Editing a minibinder against FliH

The target was the flagellar assembly protein FliH from Bacillales.

Target sequence: MSYSKVFKASQLSFMNDVKIIAQPTVKFTLSGDGESPPSPHSEEEGKATHQVHFMLEEAKAEAQAIIDNARKQAQSMEEATDAKVNQWWEENQKKLENLSFEAKQQGYQDGFELGRKDSENELKQQYREKMEQIQHLLNQAYQQKEEIIAEAEPFLLELSTVIASQIIKQELDQSPDKFIELIKQHILRVKEKESITVCVHPDDFDFIQGQRSHLIAMVNGETEIKIFPDHSISSKGCVIRTAFGSVDARIDTQLEEIKKVILEARRVNDQNVVS

Starting binder sequence: SSIILLILKLVIKTFARRFKRYVEESGLSKSVKRKARKALDDVIAEVDKVTNLREMFLLFVKHIKKLVKVLFFGNLDGNDDDDDDDDDDDKKRG

Predicted starting complex, target first:
Amino acid sequence: MSYSKVFKASQLSFMNDVKIIAQPTVKFTLSGDGESPPSPHSEEEGKATHQVHFMLEEAKAEAQAIIDNARKQAQSMEEATDAKVNQWWEENQKKLENLSFEAKQQGYQDGFELGRKDSENELKQQYREKMEQIQHLLNQAYQQKEEIIAEAEPFLLELSTVIASQIIKQELDQSPDKFIELIKQHILRVKEKESITVCVHPDDFDFIQGQRSHLIAMVNGETEIKIFPDHSISSKGCVIRTAFGSVDARIDTQLEEIKKVILEARRVNDQNVVS
Amino acid sequence: SSIILLILKLVIKTFARRFKRYVEESGLSKSVKRKARKALDDVIAEVDKVTNLREMFLLFVKHIKKLVKVLFFGNLDGNDDDDDDDDDDDKKRG
Repeated sequence: MSYSKVFKASQLSFMNDVKIIAQPTVKFTLSGDGESPPSPHSEEEGKATHQVHFMLEEAKAEAQAIIDNARKQAQSMEEATDAKVNQWWEENQKKLENLSFEAKQQGYQDGFELGRKDSENELKQQYREKMEQIQHLLNQAYQQKEEIIAEAEPFLLELSTVIASQIIKQELDQSPDKFIELIKQHILRVKEKESITVCVHPDDFDFIQGQRSHLIAMVNGETEIKIFPDHSISSKGCVIRTAFGSVDARIDTQLEEIKKVILEARRVNDQNVVS
Repeated sequence: SSIILLILKLVIKTFARRFKRYVEESGLSKSVKRKARKALDDVIAEVDKVTNLREMFLLFVKHIKKLVKVLFFGNLDGNDDDDDDDDDDDKKRG
């Protein structure tokens, strides 16, 4: 808080000049340097001396009153000037405080709006970036899903084939009549019907041989059917041989054919799977 | 884990749908195709209800057994005559 009541030098110099003008005659009239006789040698002379002394004291009193009045006026002027300067400082200080308050309020509001807008823009950008990342991850997940399925399908097919083979063998062990019926169906697929050899595992030979007349009756009565044991054929399988070819009805062979057809259809979606 | 189970559900459903297409494009009889289609649709519907790997395996074996009976033994007068869906054929004629 700078106190700037500094008067210009010309104002102070003017006040000093008034003081100087008021003093020159008082000292000369009051010196009383003349010898004063001790006796009151005459009242008339005393009266004259008293008359002059009285006039000088009155002039001195009037001069002093002029000086005192001038000093009071100067002091009153100085006080009024000081009051005006103080009022000017107070008004300017209020103006400065108001401008400072308004600038702070404007700066706060501008900073708040700018910060809010920047925050909204950053949030929008982060959401855009997150959405792009999510789309990329979804595309990668879909591709990985297809790759996992493609790798798992051959495994599930192999497992299904193993399980199906066990189920088929158990069913044929529990229901031998179904084995005869399967052999009949395979014989009916053969175009050559004059002479047919049915090759079976030795463990199945006695049973199938005992059913030979039944197989002949099922097919046409005139077809010659020979049953032949063959160790290379697993239990509950058969191979039907004719002069012109054979039908491989082994369980493993049939399941392998189904497996190959399914795997080939997986590779070529547009082609019809026939057979 | 639950992730492995989710992947298995997806793989089995995709496999069942592909196998169903093979059956429908095959030269099998209409009765066999219908029974196989039903069995494969049952797999697709039931696999989502599975909560652990043991249930998944049992479901898988159950439906393979049903499919073997339909596809391999279907012309031999299967033991499951009660599974015949001839009543559903009348609904398809509308």

All structures and binding effects described here came from computation, and none was measured.

Trial 1 made two edits in the starting binder's first helix, L8F and T14R. In summary, the prediction was an improvement. L8 had made no consistent contact, whereas F8 rested against target L156, plausibly because the larger ring could reach that hydrophobic side chain. T14 had grazed target E153, and R14 grazed both E153 and I149. Neither edit was tested alone, so the credit could not be divided. Both were kept, and this design became the template, the best so far and the base for further edits.

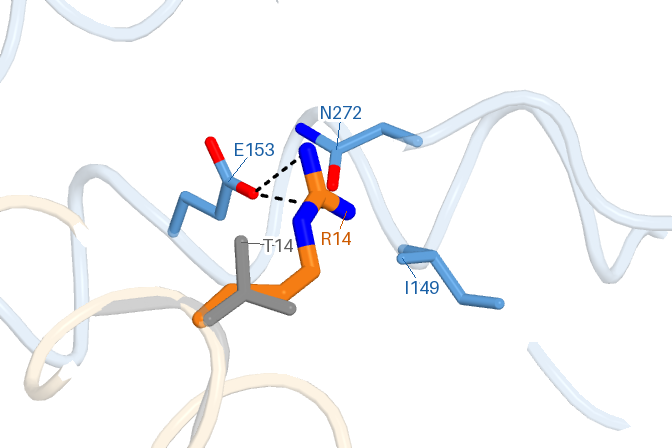
T14R near target I149, E153 and N272, with the old binder overlaid on the new pose; in close-ups the old side chain is gray, the new one orange and the target's residues blue. These views use one predicted model apiece and draw its polar contacts as dashes; a bond that most other predictions lack is treated as absent in the text.

Trial 2 made F73M in the binder's third helix. Its predicted effect on the target was a severe impairment of binding. F73 had sat against target I168, E171, L172 and K178, but with methionine the complex could not be modelled reliably. Hydrophobicity alone was apparently insufficient, and the site may need a broad, rigid ring. The template kept F73.

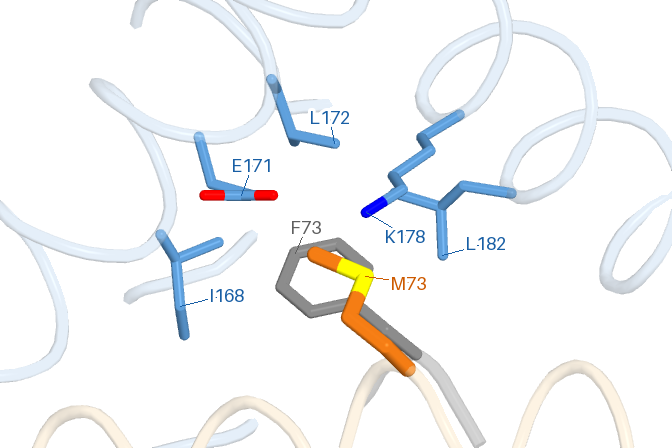
F73M beside target I168, E171, L172, K178 and L182.

Trial 3 combined F57Q and F73A, both in the third helix. The computed affinity trailed far behind the template's, and no dependable pose emerged. Glutamine put a polar group where F57 had met target L159, while alanine removed the ring at 73. The loss fitted a need for that ring, although F57Q may have contributed. Both were dropped.

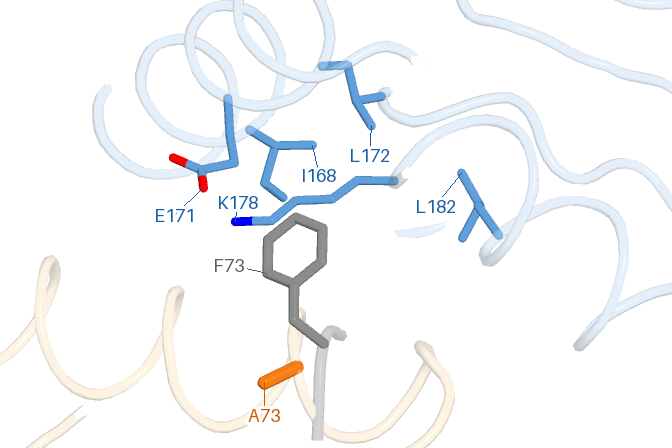
F73A beside target I168, E171, L172, K178 and L182.

Trial 4 made L28Y in the loop after the binder's first helix. According to the structural model, it increased binding. L28 had lacked a stable partner, whereas Y28 lay against target R189, and an aromatic face is well suited to arginine's flat, charged end. The pose also moved, bringing binder Y22 onto target I258 and binder F72 onto target L182, which binder L76 left. The gain may therefore have reflected both the new contact and the reseating. Y28 entered the template.

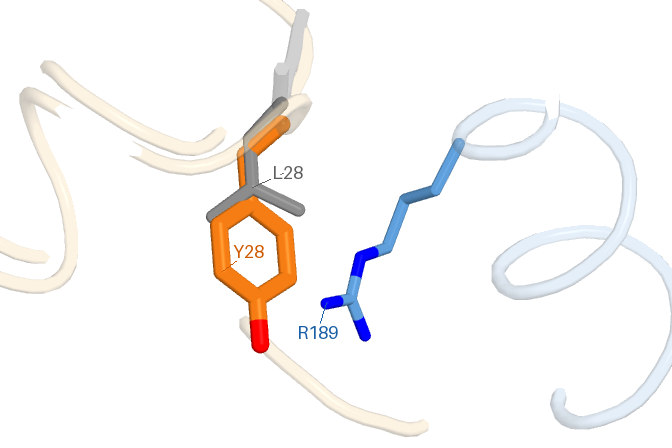
L28Y and target R189, with the old binder overlaid on the new pose.

Trial 5 made I64V in the third helix. The prediction marked it as affinity-reducing. I64 had reached target S160, I163, A164 and I167, while valine, one carbon smaller, retained only I163 and A164. The binder shifted, its F15 losing target I262 and its I7 gaining target I148. Valine probably covered this stretch of target helix less completely, and I64 stayed.

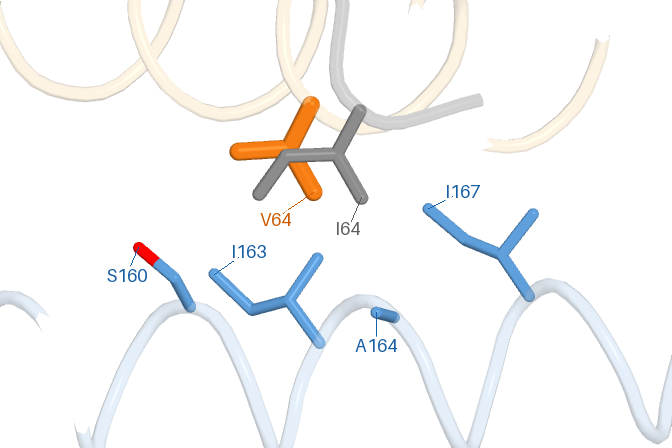
I64V against target S160, I163, A164 and I167.

Trial 6 paired V11H in the first helix with I64M in the third. As a result, much of the predicted affinity was lost. No trustworthy pose remained to inspect. V11 had fitted against target E153 and L156, where histidine would be bulkier and more polar, and methionine replaced the branched side chain at 64 with a flexible one. This trial alone could not separate the two, and neither was kept.

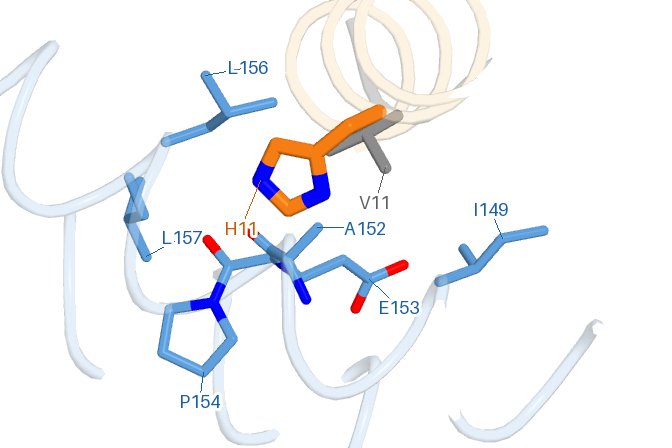
V11H near target I149, A152, E153, L156 and L157, with the variant overlaid on the earlier pose.

Trial 7 made I64M by itself. The modelled result was a setback. M64 held target S160 and A164 but missed I163 and I167, and in the altered pose binder F60 lost target L159. Since valine had also fallen short, the site seemed to favor isoleucine's particular combination of size and branching. The decline was milder than in trial 6, suggesting that V11H had added damage there. The template was unchanged.

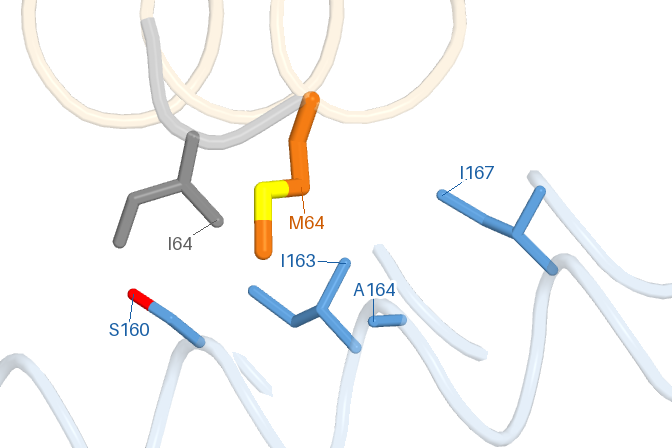
I64M against target S160, I163, A164 and I167.

Trial 8 introduced F19R in the first helix and I64R in the third. The probable effect on binding, as computed, was a large impairment. F19 had covered target I258 and I262, and I64 had occupied the largely nonpolar patch around target I163. Placing charges against these surfaces was likely costly, but the model found no convincing pose and the blame could not be assigned. Both edits were discarded.

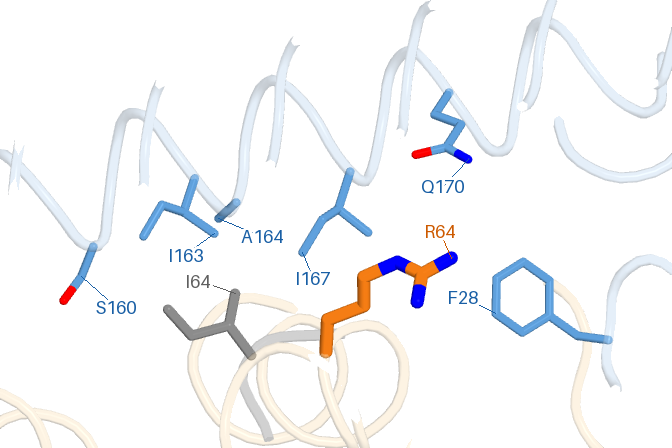
I64R near target S160, I163, A164 and I167, with the variant overlaid on the earlier pose.

Trial 9 made N75E in the loop after the third helix. The predicted affinity exceeded the template's. N75 had no persistent contact in that design, whereas E75 formed a salt bridge with target K178. It also came near the negative charge of target E171, but the attraction apparently outweighed that repulsion. Elsewhere, binder I7 picked up target I148. E75 was carried forward.

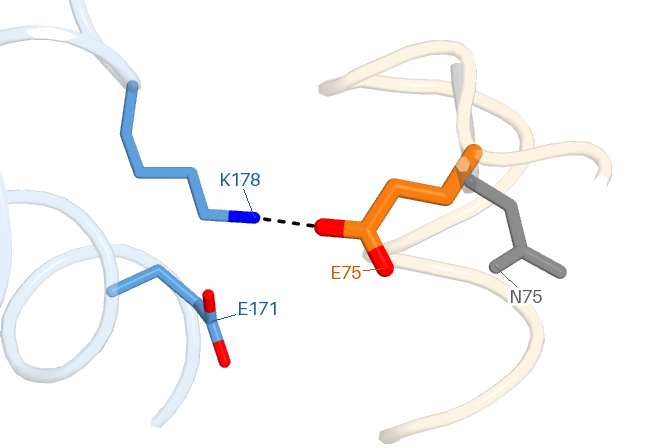
N75E beside target E171 and K178.

Trial 10 made G27D, next to binder Y28. According to the model, it sharply decreased binding. G27 had only brushed target R189, and D27 formed a salt bridge with it. However, three other binder contacts disappeared: I7 with target I148, F8 with target F155, and the salt bridge from K69 to target E171. These losses may have outweighed the new bridge, though the contacts did not explain why they occurred. G27 was retained.

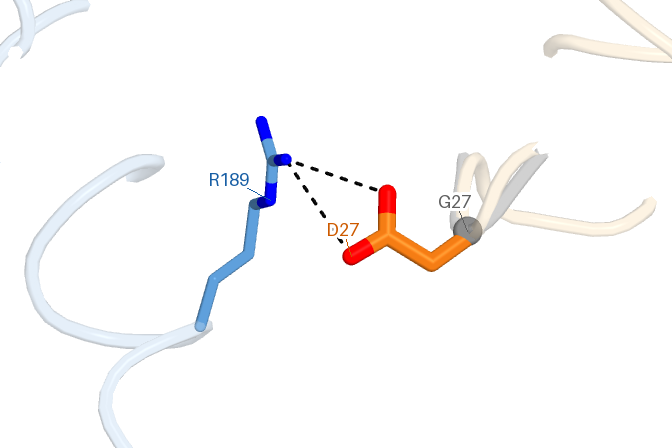
G27D and target R189, with the old binder overlaid on the new pose.

Trial 11 combined S2G, at the start of the first helix, with F60L in the third. The pair was predicted to be affinity-enhancing. Position 2 had no lasting target contact before or after. F60 had pressed against target L159, S160 and I163, which L60 only skimmed. Lighter contact did not readily explain a gain, and neither edit was isolated. Both joined the template.

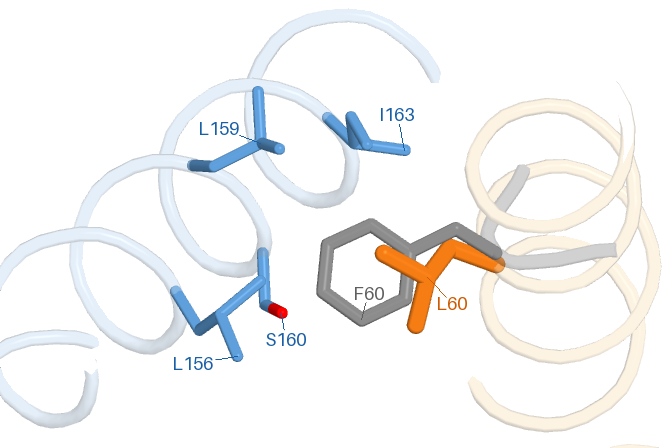
F60L near target L156, L159, S160 and I163.

Trial 12 applied G27D to this updated template. Predicted affinity was neither appreciably gained nor lost. G27 had lightly touched target L188 and R189, and D27 leaned on R189 without a salt bridge. Binder R14 gained a bridge to target E146, while binder I7 again lost target I148. The contrast with trial 10 suggested that the cost of aspartate depended on the rest of the binder. The edit was not adopted.

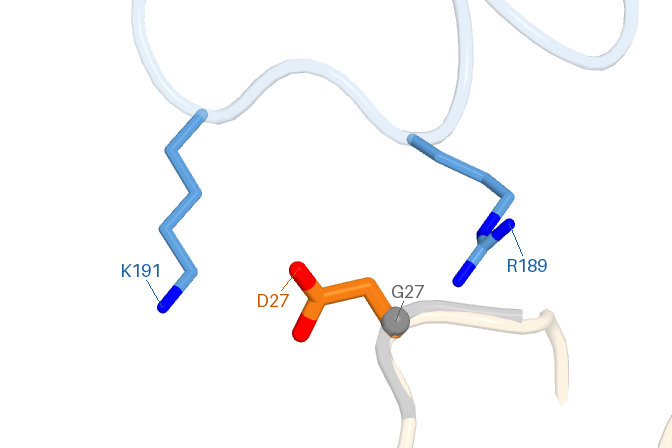
G27D near target R189 and K191, with the old binder overlaid on the new pose.

Trial 13 made F15Q in the first helix together with G27D. The prediction amounted to a neutral change. F15 had contacted target E153, L156, L157 and I262. Q15 gave up both leucines but kept the other two and hydrogen-bonded to the backbone of E153, perhaps offsetting the lost hydrophobic contact. D27 again formed a salt bridge with target R189. Because G27D alone had been neutral on this template, glutamine appeared to be tolerated at 15. The template stayed as it was.

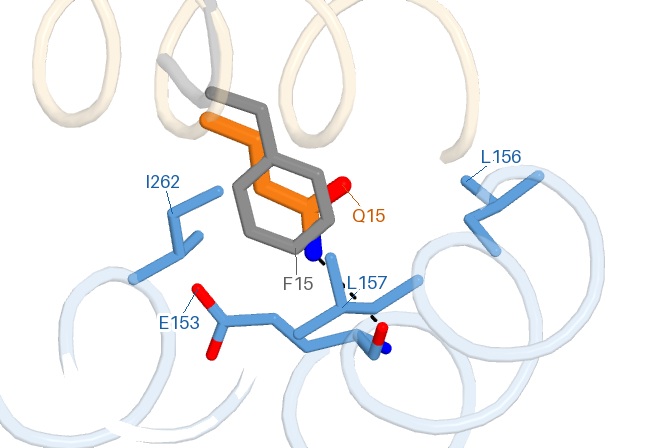
F15Q among target E153, L156, L157 and I262.

Trial 14 made I12P in the first helix and F72R in the third. The computed effect was a heavy impairment, with no reliable placement of the binder. I12 had only just reached target L156, but proline tends to break a helix. F72 had nestled against target I168, L182 and Q254, a mostly hydrophobic site poorly suited to a charge. Either edit could have been responsible, and both were rejected.

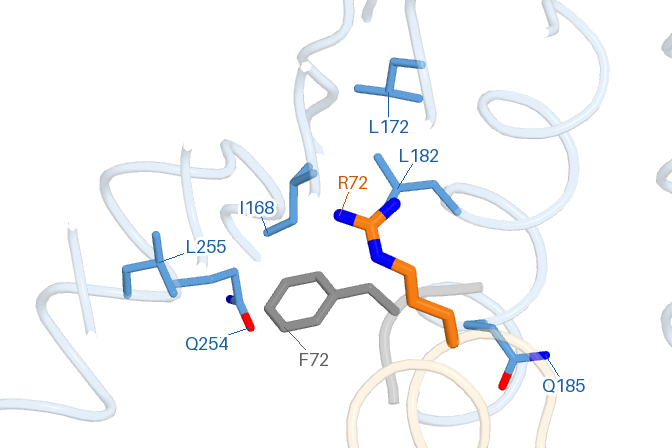
F72R near target I168, L172, L182 and Q254, with the variant overlaid on the earlier pose.

The best design overall was the template from trial 11, carrying S2G, L8F, T14R, L28Y, F60L and N75E. Its predicted binding was far better than the starting design's, and its interface was modelled with confidence.

Final binder sequence: SGIILLIFKLVIKRFARRFKRYVEESGYSKSVKRKARKALDDVIAEVDKVTNLREMFLLLVKHIKKLVKVLFFGELDGNDDDDDDDDDDDKKRG

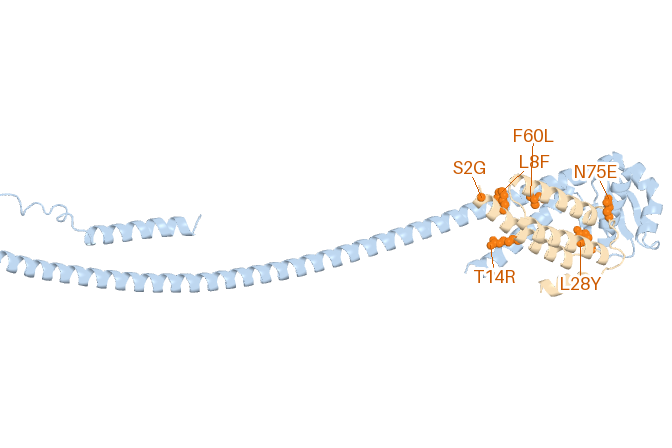
The whole final complex, with the target pale blue, the binder pale orange and the side chains that differ from the start as orange spheres.

The predictions favored a binder that laid hydrophobic side chains from two helices along FliH. On the third helix, the clearest preferences were isoleucine at 64, against target S160, I163 and A164, and phenylalanine at 73, against target I168, L172 and L182. Binder F57, V68 and F72 extended that face. On the first helix, F8 and V11 covered the area around target L156, while F19 and Y22 met target I258, although none of these was changed alone.

Around this core, the models favored tyrosine at binder position 28 for target R189 and glutamate at 75 for target K178. In the final complex, binder R14 also bridged to target E153 and D270, R18 to D270, and K69 to E171. The predictions argued against valine or methionine at 64 and against losing the ring at 73. With less certainty, since the edits came in pairs, they discouraged histidine at 11, glutamine at 57, arginine at 19, 64 or 72, and proline within the first helix. Aspartate at 27 never helped, even when it formed a salt bridge.